Reading a Nanobody Interface One Mutant at a Time

The target is a MOSC domain-containing protein from Verrucomicrobiota, and the sequence used here may be one domain of it. The binder is a nanobody, a single antibody domain that usually makes contact through three loops, CDR1, CDR2 and CDR3. Residues are numbered sequentially along each chain, not by an antibody scheme.

Target sequence: MSVSVQAIVTVRHLFVSPGHNYFGRHGQPAGAHPTLDVPSVRCRAGQGIEGDRFFGYRPDYNGQITFFAWETLLALRAHFRAVALSPAVFRRNVVTEGLPLPTLAGQRFHLGEIEFEGIAEAKPCHWMDTAAAPGAEVWLRGRGGLRAKILSDGVLLPGPVRFSAPGLLDLPAAG
Starting nanobody: DVQLQASGGGSVQAGGSLRLSCVASQNISDFLFMGWYRQVPGSQRERVALITSENLFYAGSVEGRFTISRDNAKNSIYLQMNNLKPEDSAVYYCRAYLHRSYWGQGTQVTVSS

Computed backbone of the complex, before any changes:
Amino acid sequence: MSVSVQAIVTVRHLFVSPGHNYFGRHGQPAGAHPTLDVPSVRCRAGQGIEGDRFFGYRPDYNGQITFFAWETLLALRAHFRAVALSPAVFRRNVVTEGLPLPTLAGQRFHLGEIEFEGIAEAKPCHWMDTAAAPGAEVWLRGRGGLRAKILSDGVLLPGPVRFSAPGLLDLPAAG
Amino acid sequence: DVQLQASGGGSVQAGGSLRLSCVASQNISDFLFMGWYRQVPGSQRERVALITSENLFYAGSVEGRFTISRDNAKNSIYLQMNNLKPEDSAVYYCRAYLHRSYWGQGTQVTVSS
């Protein structure tokens, strides 16, 4: 069969968040669990990222892994004059550069040897107004990243990685 | 709010070349990506080429024949179309993604055999 669309893209950061921010279960305050910048993530098909708060969350969960665009961080920093804003504030797992994430909703694709299915935008939540800047939630609508399923096992590392997808990609689903 | 104006379409014989242009109403570095799409009557609009900050992506049917490029100073992207074939005949649309998709009006490309 014919060659798929291919490019080398960059994984800028990998993050896991080992816990949810809950009250009352063990007396922990809201927001106590950090987002950790890690040197690799182990993806498990159908499960998520080992060590991440959504690992094994429920069968067929639509957010087993989440992606965020480095370009969006740069634009947000410029817009809000938040030059030191960390990519960790978005609580996404994989920060990519050079990848048109919105086109991947409803599409299968590979990063390296790992196959994913893009599902939908990872919508920003009200926390963004606190974590990033007042008005950031509204500003991020439509560019909050991508929620995906993991279809095969593997390890992602930072740095250059081969992206591929079927060469017959259609228009992204209307929002 | 974002406006895109595509131009450069026309009629050409098979084997010929055309260059499409798309001018945006704002700084194109603001967009997550831009691209060219085409549509034949009765079919869905299909992706031809995309450009991001770091990468170019092409449909397999046009790879090696078409080149997408940009000029930030002119707020423009281009599609250089070489070795045109009758199956390339379509209305070509440019697209920019900021927080949602914005589309230009189409420009007709007609390739005769």

All structures here, and every gain, loss or neutral effect, are computed estimates, not measurements.

The site on the target is mixed. Its greasy part includes V5, A7, P100, P102 and F163, with L171 and P172 at one side. Around this lie charged residues: E71 and E97 are acidic, R143 basic. Exposed backbone at I8, G98 and G142 offers hydrogen bonds. In the starting model, CDR2 covers much of the surface: F57 packs against V5, A7, P100 and F163, while E54 sits beside E97, a like charge. CDR1 places L32 and F33 near P102, and CDR3 brings Y97 to P102 and G142 and H99 to R143.

Each mutant below is compared with the template, meaning the best design so far. A mutant that improves on it becomes the next template. Try to guess each result before reading on.

1. The first mutant carries L50F, F57S and Y58R, all in CDR2. In the template, L50 packs on the target's P100, F57 fills the greasy patch of V5, A7, P100 and F163, and Y58 only grazes V5. The mutant is predicted to destabilize the complex by a large margin, so the template stays. The model finds no reliable placement, so new contacts cannot be read. A likely factor is that serine is too small and polar to replace F57's ring.

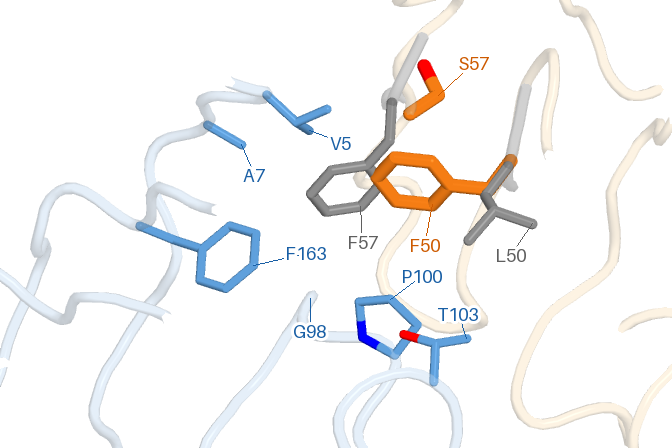
Close-up of F57S and L50F laid onto the earlier design's pose, with the old side chains gray, the new ones orange and target residues including V5, A7, P100 and F163 blue. Each close-up shows one of several predicted models, with close polar atoms joined by dashes; the text goes by what most predictions agree on, which may be fewer bonds.

2. Next come F33Y in CDR1 and H99G in CDR3. F33 packs on the target's P100, P102 and T103; H99 packs on R143. Again the complex is predicted to be strongly destabilized, and the template is kept. Y33 holds the same neighbors as F33, while G99 makes only slight contact with R141, G142 and R143. The binding pose shifts, and the framework residues Y37, Q44 and R45 pick up contacts at A173 and P172. These contacts do not explain so large a loss.

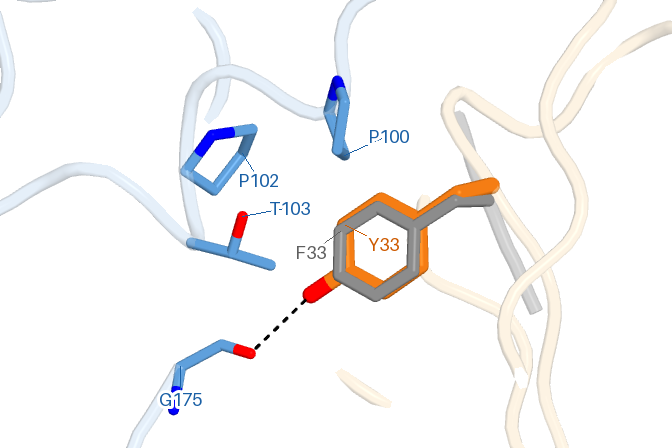
Close-up of F33Y beside the target's P100, P102, T103 and G175.

3. This mutant pairs F33Y with E54K in CDR2. F33 touches P100, P102 and T103 as before, and E54 lies against the target's E97, acid facing acid. The pair is predicted to stabilize the complex, and both mutations enter the template. Y33 keeps the contacts of F33. K54 forms a salt bridge with E97, though it also comes near R12, another positive charge. Swapping repulsion for attraction at E97 probably helps, but the two mutations are not separated.

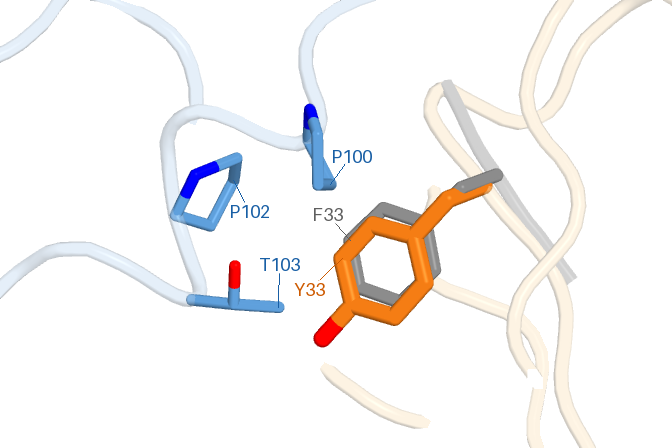
Close-up of F33Y beside the target's P100, P102 and T103.

4. L50Y and S53G fall in CDR2, L98V in CDR3. In the new template, L50 packs on the target's P100 and L169, S53 hydrogen-bonds to E71, and L98 makes slight contact with R143. A large destabilization is predicted, and the template is unchanged. With no dependable pose, the new contacts are unknown. Glycine has no side chain with which to keep the bond to E71, which may contribute.

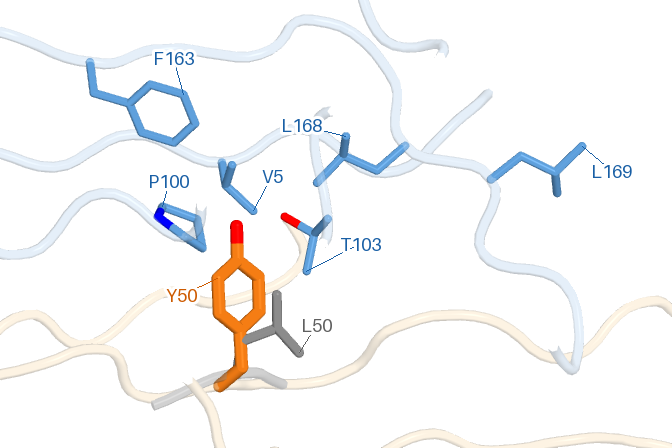
Close-up of L50Y near the target's P100, F163, L168 and L169.

5. Here L56F and F57I in CDR2 join R95F in CDR3. L56 has no steady contact with the target, F57 occupies its greasy patch, and R95 lightly touches A173 and G175. The mutant is predicted to destabilize the complex heavily and is dropped. I57 still packs on V5, A7 and P100 but loses F163, perhaps because isoleucine lacks an aromatic ring. F56 and F95 find no steady partner. N55 gains a hydrogen bond to the backbone of G98 but gives up its packing on A7.

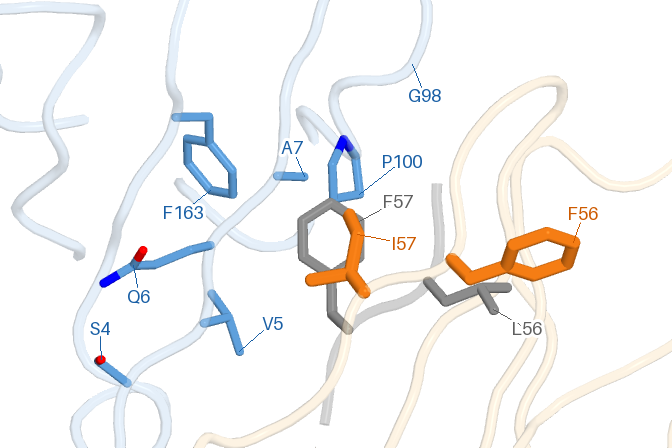
Close-up of F57I and L56F near the target's V5, A7, P100 and F163.

6. D30L in CDR1 is combined with H99G in CDR3. D30 has no steady partner on the target, whereas H99 packs on R143. The prediction is a plain destabilization, and the template stands. L30 now rests on A75, G99 grazes R141, G142 and R143, and the neighboring L98 moves against R143. One possible reason is that a greasy side chain at position 30 gains too little from A75 to repay the loss of a charged, water-friendly one.

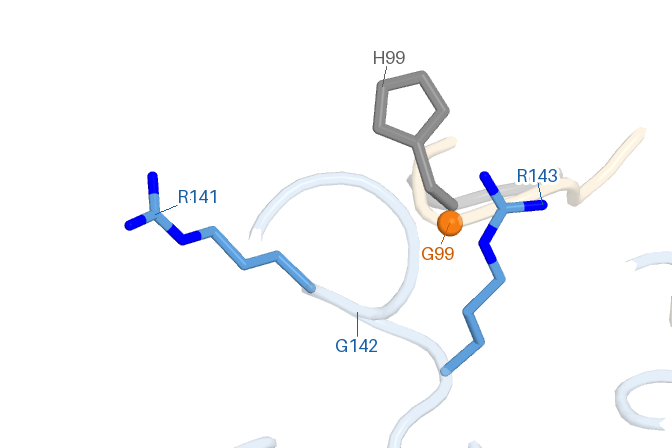
Close-up of H99G near the target's R141, G142 and R143.

7. Two CDR2 mutations, S53Q and F57W, make up this mutant. S53 hydrogen-bonds to the target's E71, and F57 packs on V5, A7, P100 and F163. The complex is predicted to be much less stable, so the template remains. The model does not commit to a placement, leaving the fate of these contacts open. Both new side chains are larger, and may be too bulky for the space available.

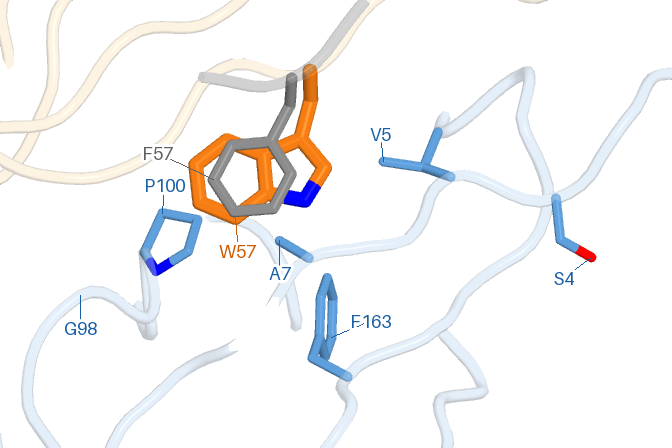
Close-up of F57W near the target's V5, A7, P100 and F163.

8. L32F and Y33M change CDR1, and T52V changes CDR2. L32 packs on P102; Y33 on P100, P102 and T103; T52 packs on G98 and P100 and hydrogen-bonds to the backbone of G98. This mutant too is predicted to destabilize the complex, though less severely than the last, and it is not kept. F32 spreads over A69, E71, L101 and P102, but M33 leaves P100. N55 now bonds to the G98 backbone, while S53 loses its bond to E71 and K54 its salt bridge with E97. The added greasy contact probably does not repay the lost polar ones.

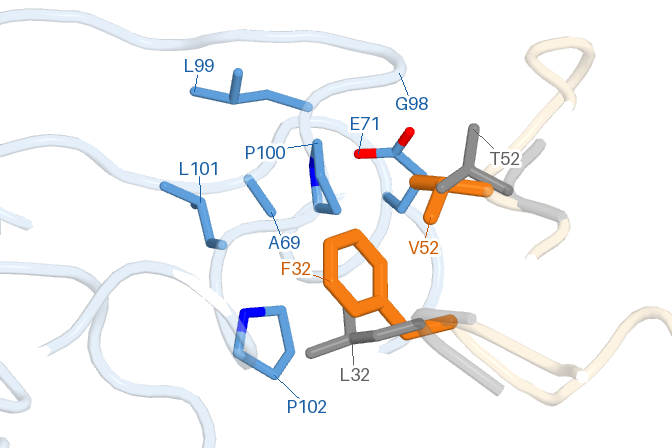
Close-up of L32F and T52V near the target's A69, E71, G98, P100 and P102.

9. D30L returns, this time with L98D in CDR3. D30 touches nothing steadily, and L98 only brushes the target's R143. The pair is predicted to destabilize the complex to a plain degree, leaving the template in place. Yet D98 forms a salt bridge with R143, and H99 gains packing on G142 and a hydrogen bond to R143. L30 merely grazes A75. The cost may again lie in exposing a greasy side chain at position 30, since the CDR3 contacts look favorable.

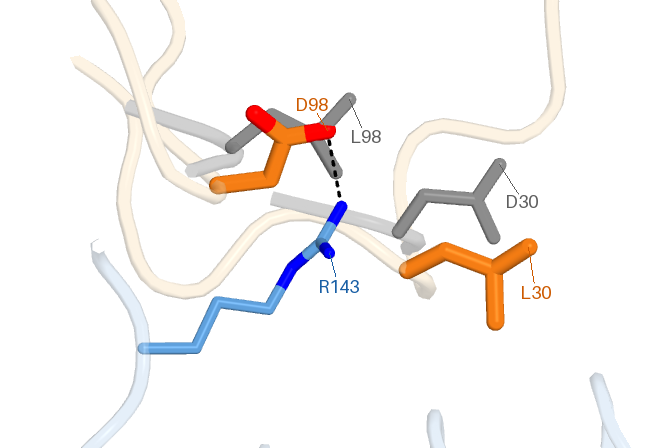
Close-up of L98D and D30L, with the target's R143.

10. A59Y in CDR2 is joined by R95W and Y97L in CDR3. A59 packs on the target's L169, R95 makes light contact with A173 and G175, and Y97 packs on P102 and hydrogen-bonds to the backbone of G142. A strong destabilization is predicted, and the template holds. No trustworthy pose emerges. Leucine cannot make the hydrogen bond that Y97 makes through its side chain, a likely part of the loss.

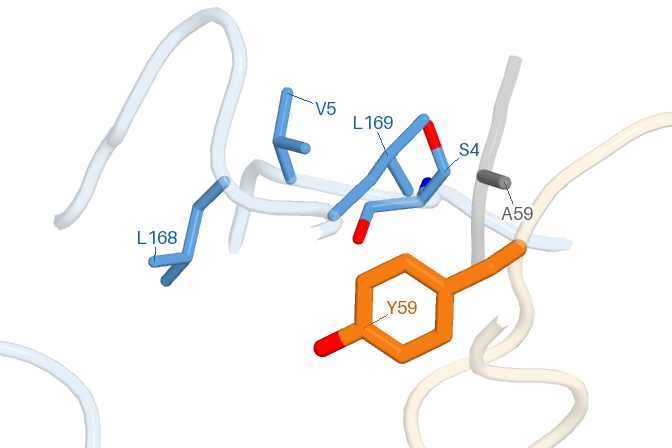
Close-up of A59Y near the target's V5, L168 and L169.

11. This mutant combines L56E in CDR2 with L98D and H99G in CDR3. L56 has no steady partner, L98 brushes the target's R143, and H99 packs on it. Together they are predicted to stabilize the complex, and all three join the template. D98 packs on R143 and bonds to it through its own backbone, while G99 stays in light contact with R141, G142 and R143. T52 reaches L99, and Y97 adds packing on G142. An acid beside an arginine is a sensible charge match, but no single mutation can claim the gain; E56 still touches nothing steadily.

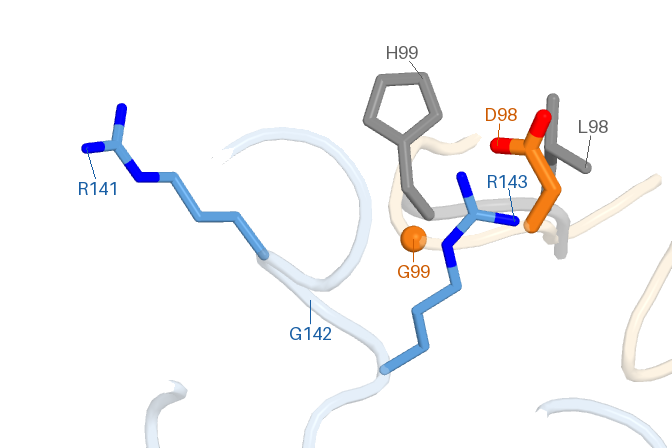
Close-up of H99G and L98D near the target's R141, G142 and R143.

12. Y58A in CDR2 meets G99S in CDR3. Y58 lightly touches the target's V5 and L169, and G99 lightly touches R141, G142 and R143. The mutant is predicted to destabilize the complex, and the template is retained. A58 keeps only a faint touch on V5. S99 packs on G142 and R143, but Y97 loses its packing on G142 and D98 its contacts with R143. Serine's added bulk may crowd these neighbors.

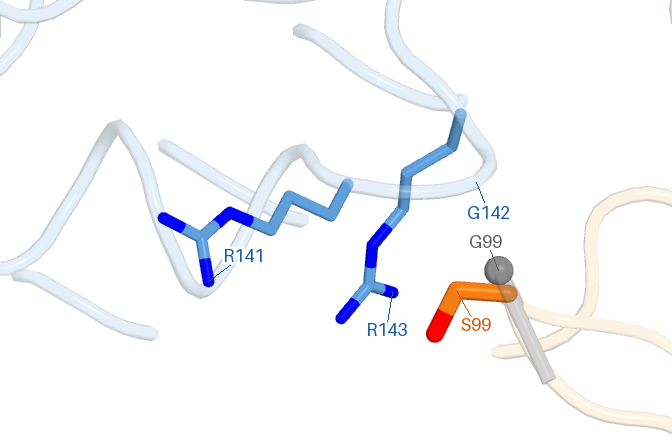
Close-up of G99S near the target's R141, G142 and R143.

13. K54D in CDR2 is paired with Y97T in CDR3. K54 packs on the target's E97; Y97 packs on P102 and G142 and hydrogen-bonds to the G142 backbone. The predicted destabilization is large, and the template is untouched. D54 places a negative charge near E97, and T97 has no steady contact. Gains elsewhere, including a salt bridge from D98 to R143, do not compensate. Renewed repulsion at E97 is a plausible cause, alongside the lost tyrosine contacts.

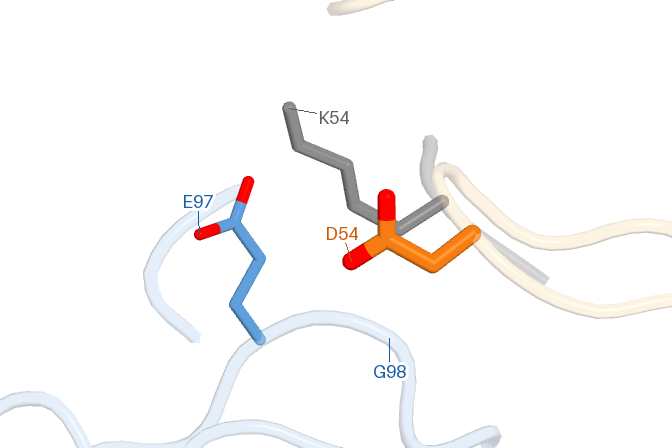
Close-up of K54D near the target's E97 and G98.

14. Y33L in CDR1 is combined with N55K and Y58K in CDR2. Y33 packs on P100, P102 and T103; N55 packs on A7 and G98 and hydrogen-bonds to the backbone of I8; Y58 grazes V5 and L169. The complex is predicted to be destabilized, and the template stays. The pose shifts. L33 exchanges T103 for L171, K55 keeps the bond to I8 but not its packing, and K58 has no steady partner. Lysine's charge may suit the surroundings of A7 poorly, though the shift clouds any assignment.

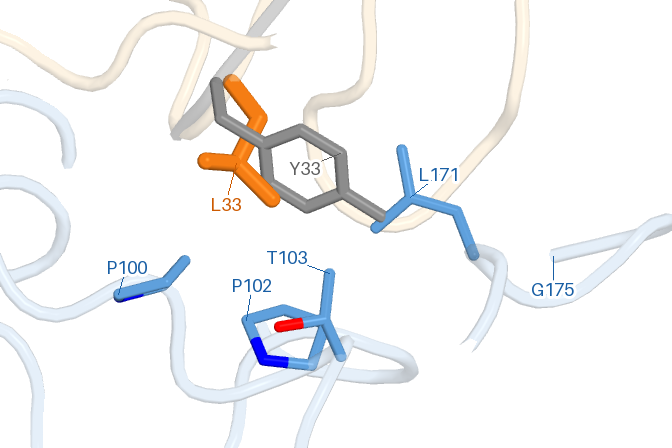
Close-up of Y33L near the target's P100, P102, T103 and L171.

15. E56T in CDR2 accompanies D98L in CDR3. E56 has no steady contact, while D98 packs on the target's R143 and bonds to it through its backbone. This mutant is predicted to destabilize the complex, and the template is kept. L98 still packs on R143 but loses the hydrogen bond. Farther off, R47 leaves T103 and T52 leaves L99. Leucine offers no charge to complement arginine, a probable factor.

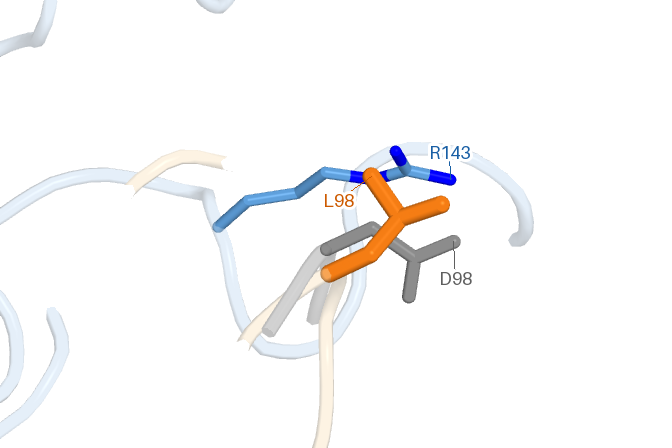
Close-up of D98L near the target's R143.

16. L32W in CDR1 is joined by F57L in CDR2. L32 packs on P102; F57 covers V5, A7, P100, F163 and L169. A severe destabilization is predicted, and the template is not replaced. The model gives no settled pose to inspect. Leucine is smaller than phenylalanine and has no ring, so it may fill the greasy patch poorly.

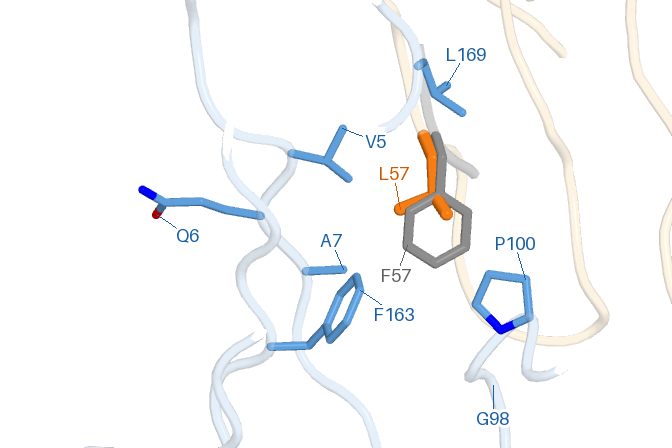
Close-up of F57L near the target's V5, A7, P100, F163 and L169.

The best design overall is the mutant from paragraph 11, which differs from the start by F33Y, E54K, L56E, L98D and H99G. It is predicted to form a far more stable complex than the starting nanobody.

Final nanobody: DVQLQASGGGSVQAGGSLRLSCVASQNISDFLYMGWYRQVPGSQRERVALITSKNEFYAGSVEGRFTISRDNAKNSIYLQMNNLKPEDSAVYYCRAYDGRSYWGQGTQVTVSS

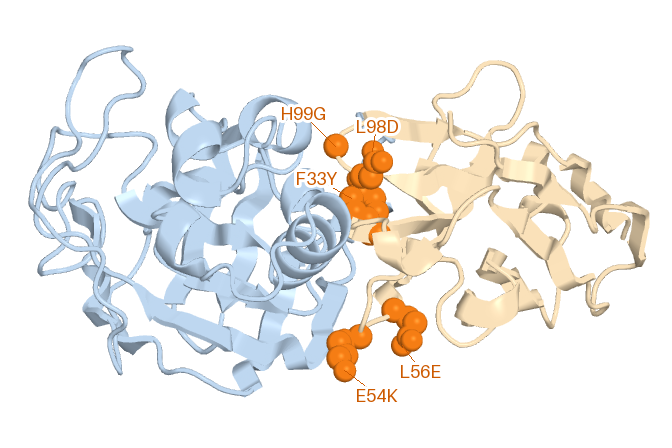
The whole final complex, with the target pale blue, the binder pale orange and the side chains that differ from the start shown as orange spheres.

What does this target want from a binder? The predictions favor a phenylalanine at position 57, set into the patch of V5, A7, P100, F163 and L169. Serine, isoleucine, tryptophan and leucine there all appear in heavily destabilized mutants, though always with companions. They also favor tyrosine at 97, which combines packing on P102 with a hydrogen bond to the G142 backbone; leucine and threonine both coincide with large losses.

Charge should complement the target. Lysine at 54 suits E97 better than an acid does, and aspartate at 98 is a reasonable partner for R143, although it succeeds only alongside L56E and H99G and not beside D30L. Glycine at 99 likewise depends on its company. Around these, small polar side chains are worth keeping: T52 for the G98 backbone, S53 for E71 and N55 for the I8 backbone. Tyrosine at 33 is compatible with the best design, while methionine and leucine there come with losses.

The predictions advise against a greasy residue at position 30, and against enlarging L32, L50 or A59, since every such mutant loses. Because nearly all mutations were tested in groups, these are leanings, and single mutants would be the way to sharpen them.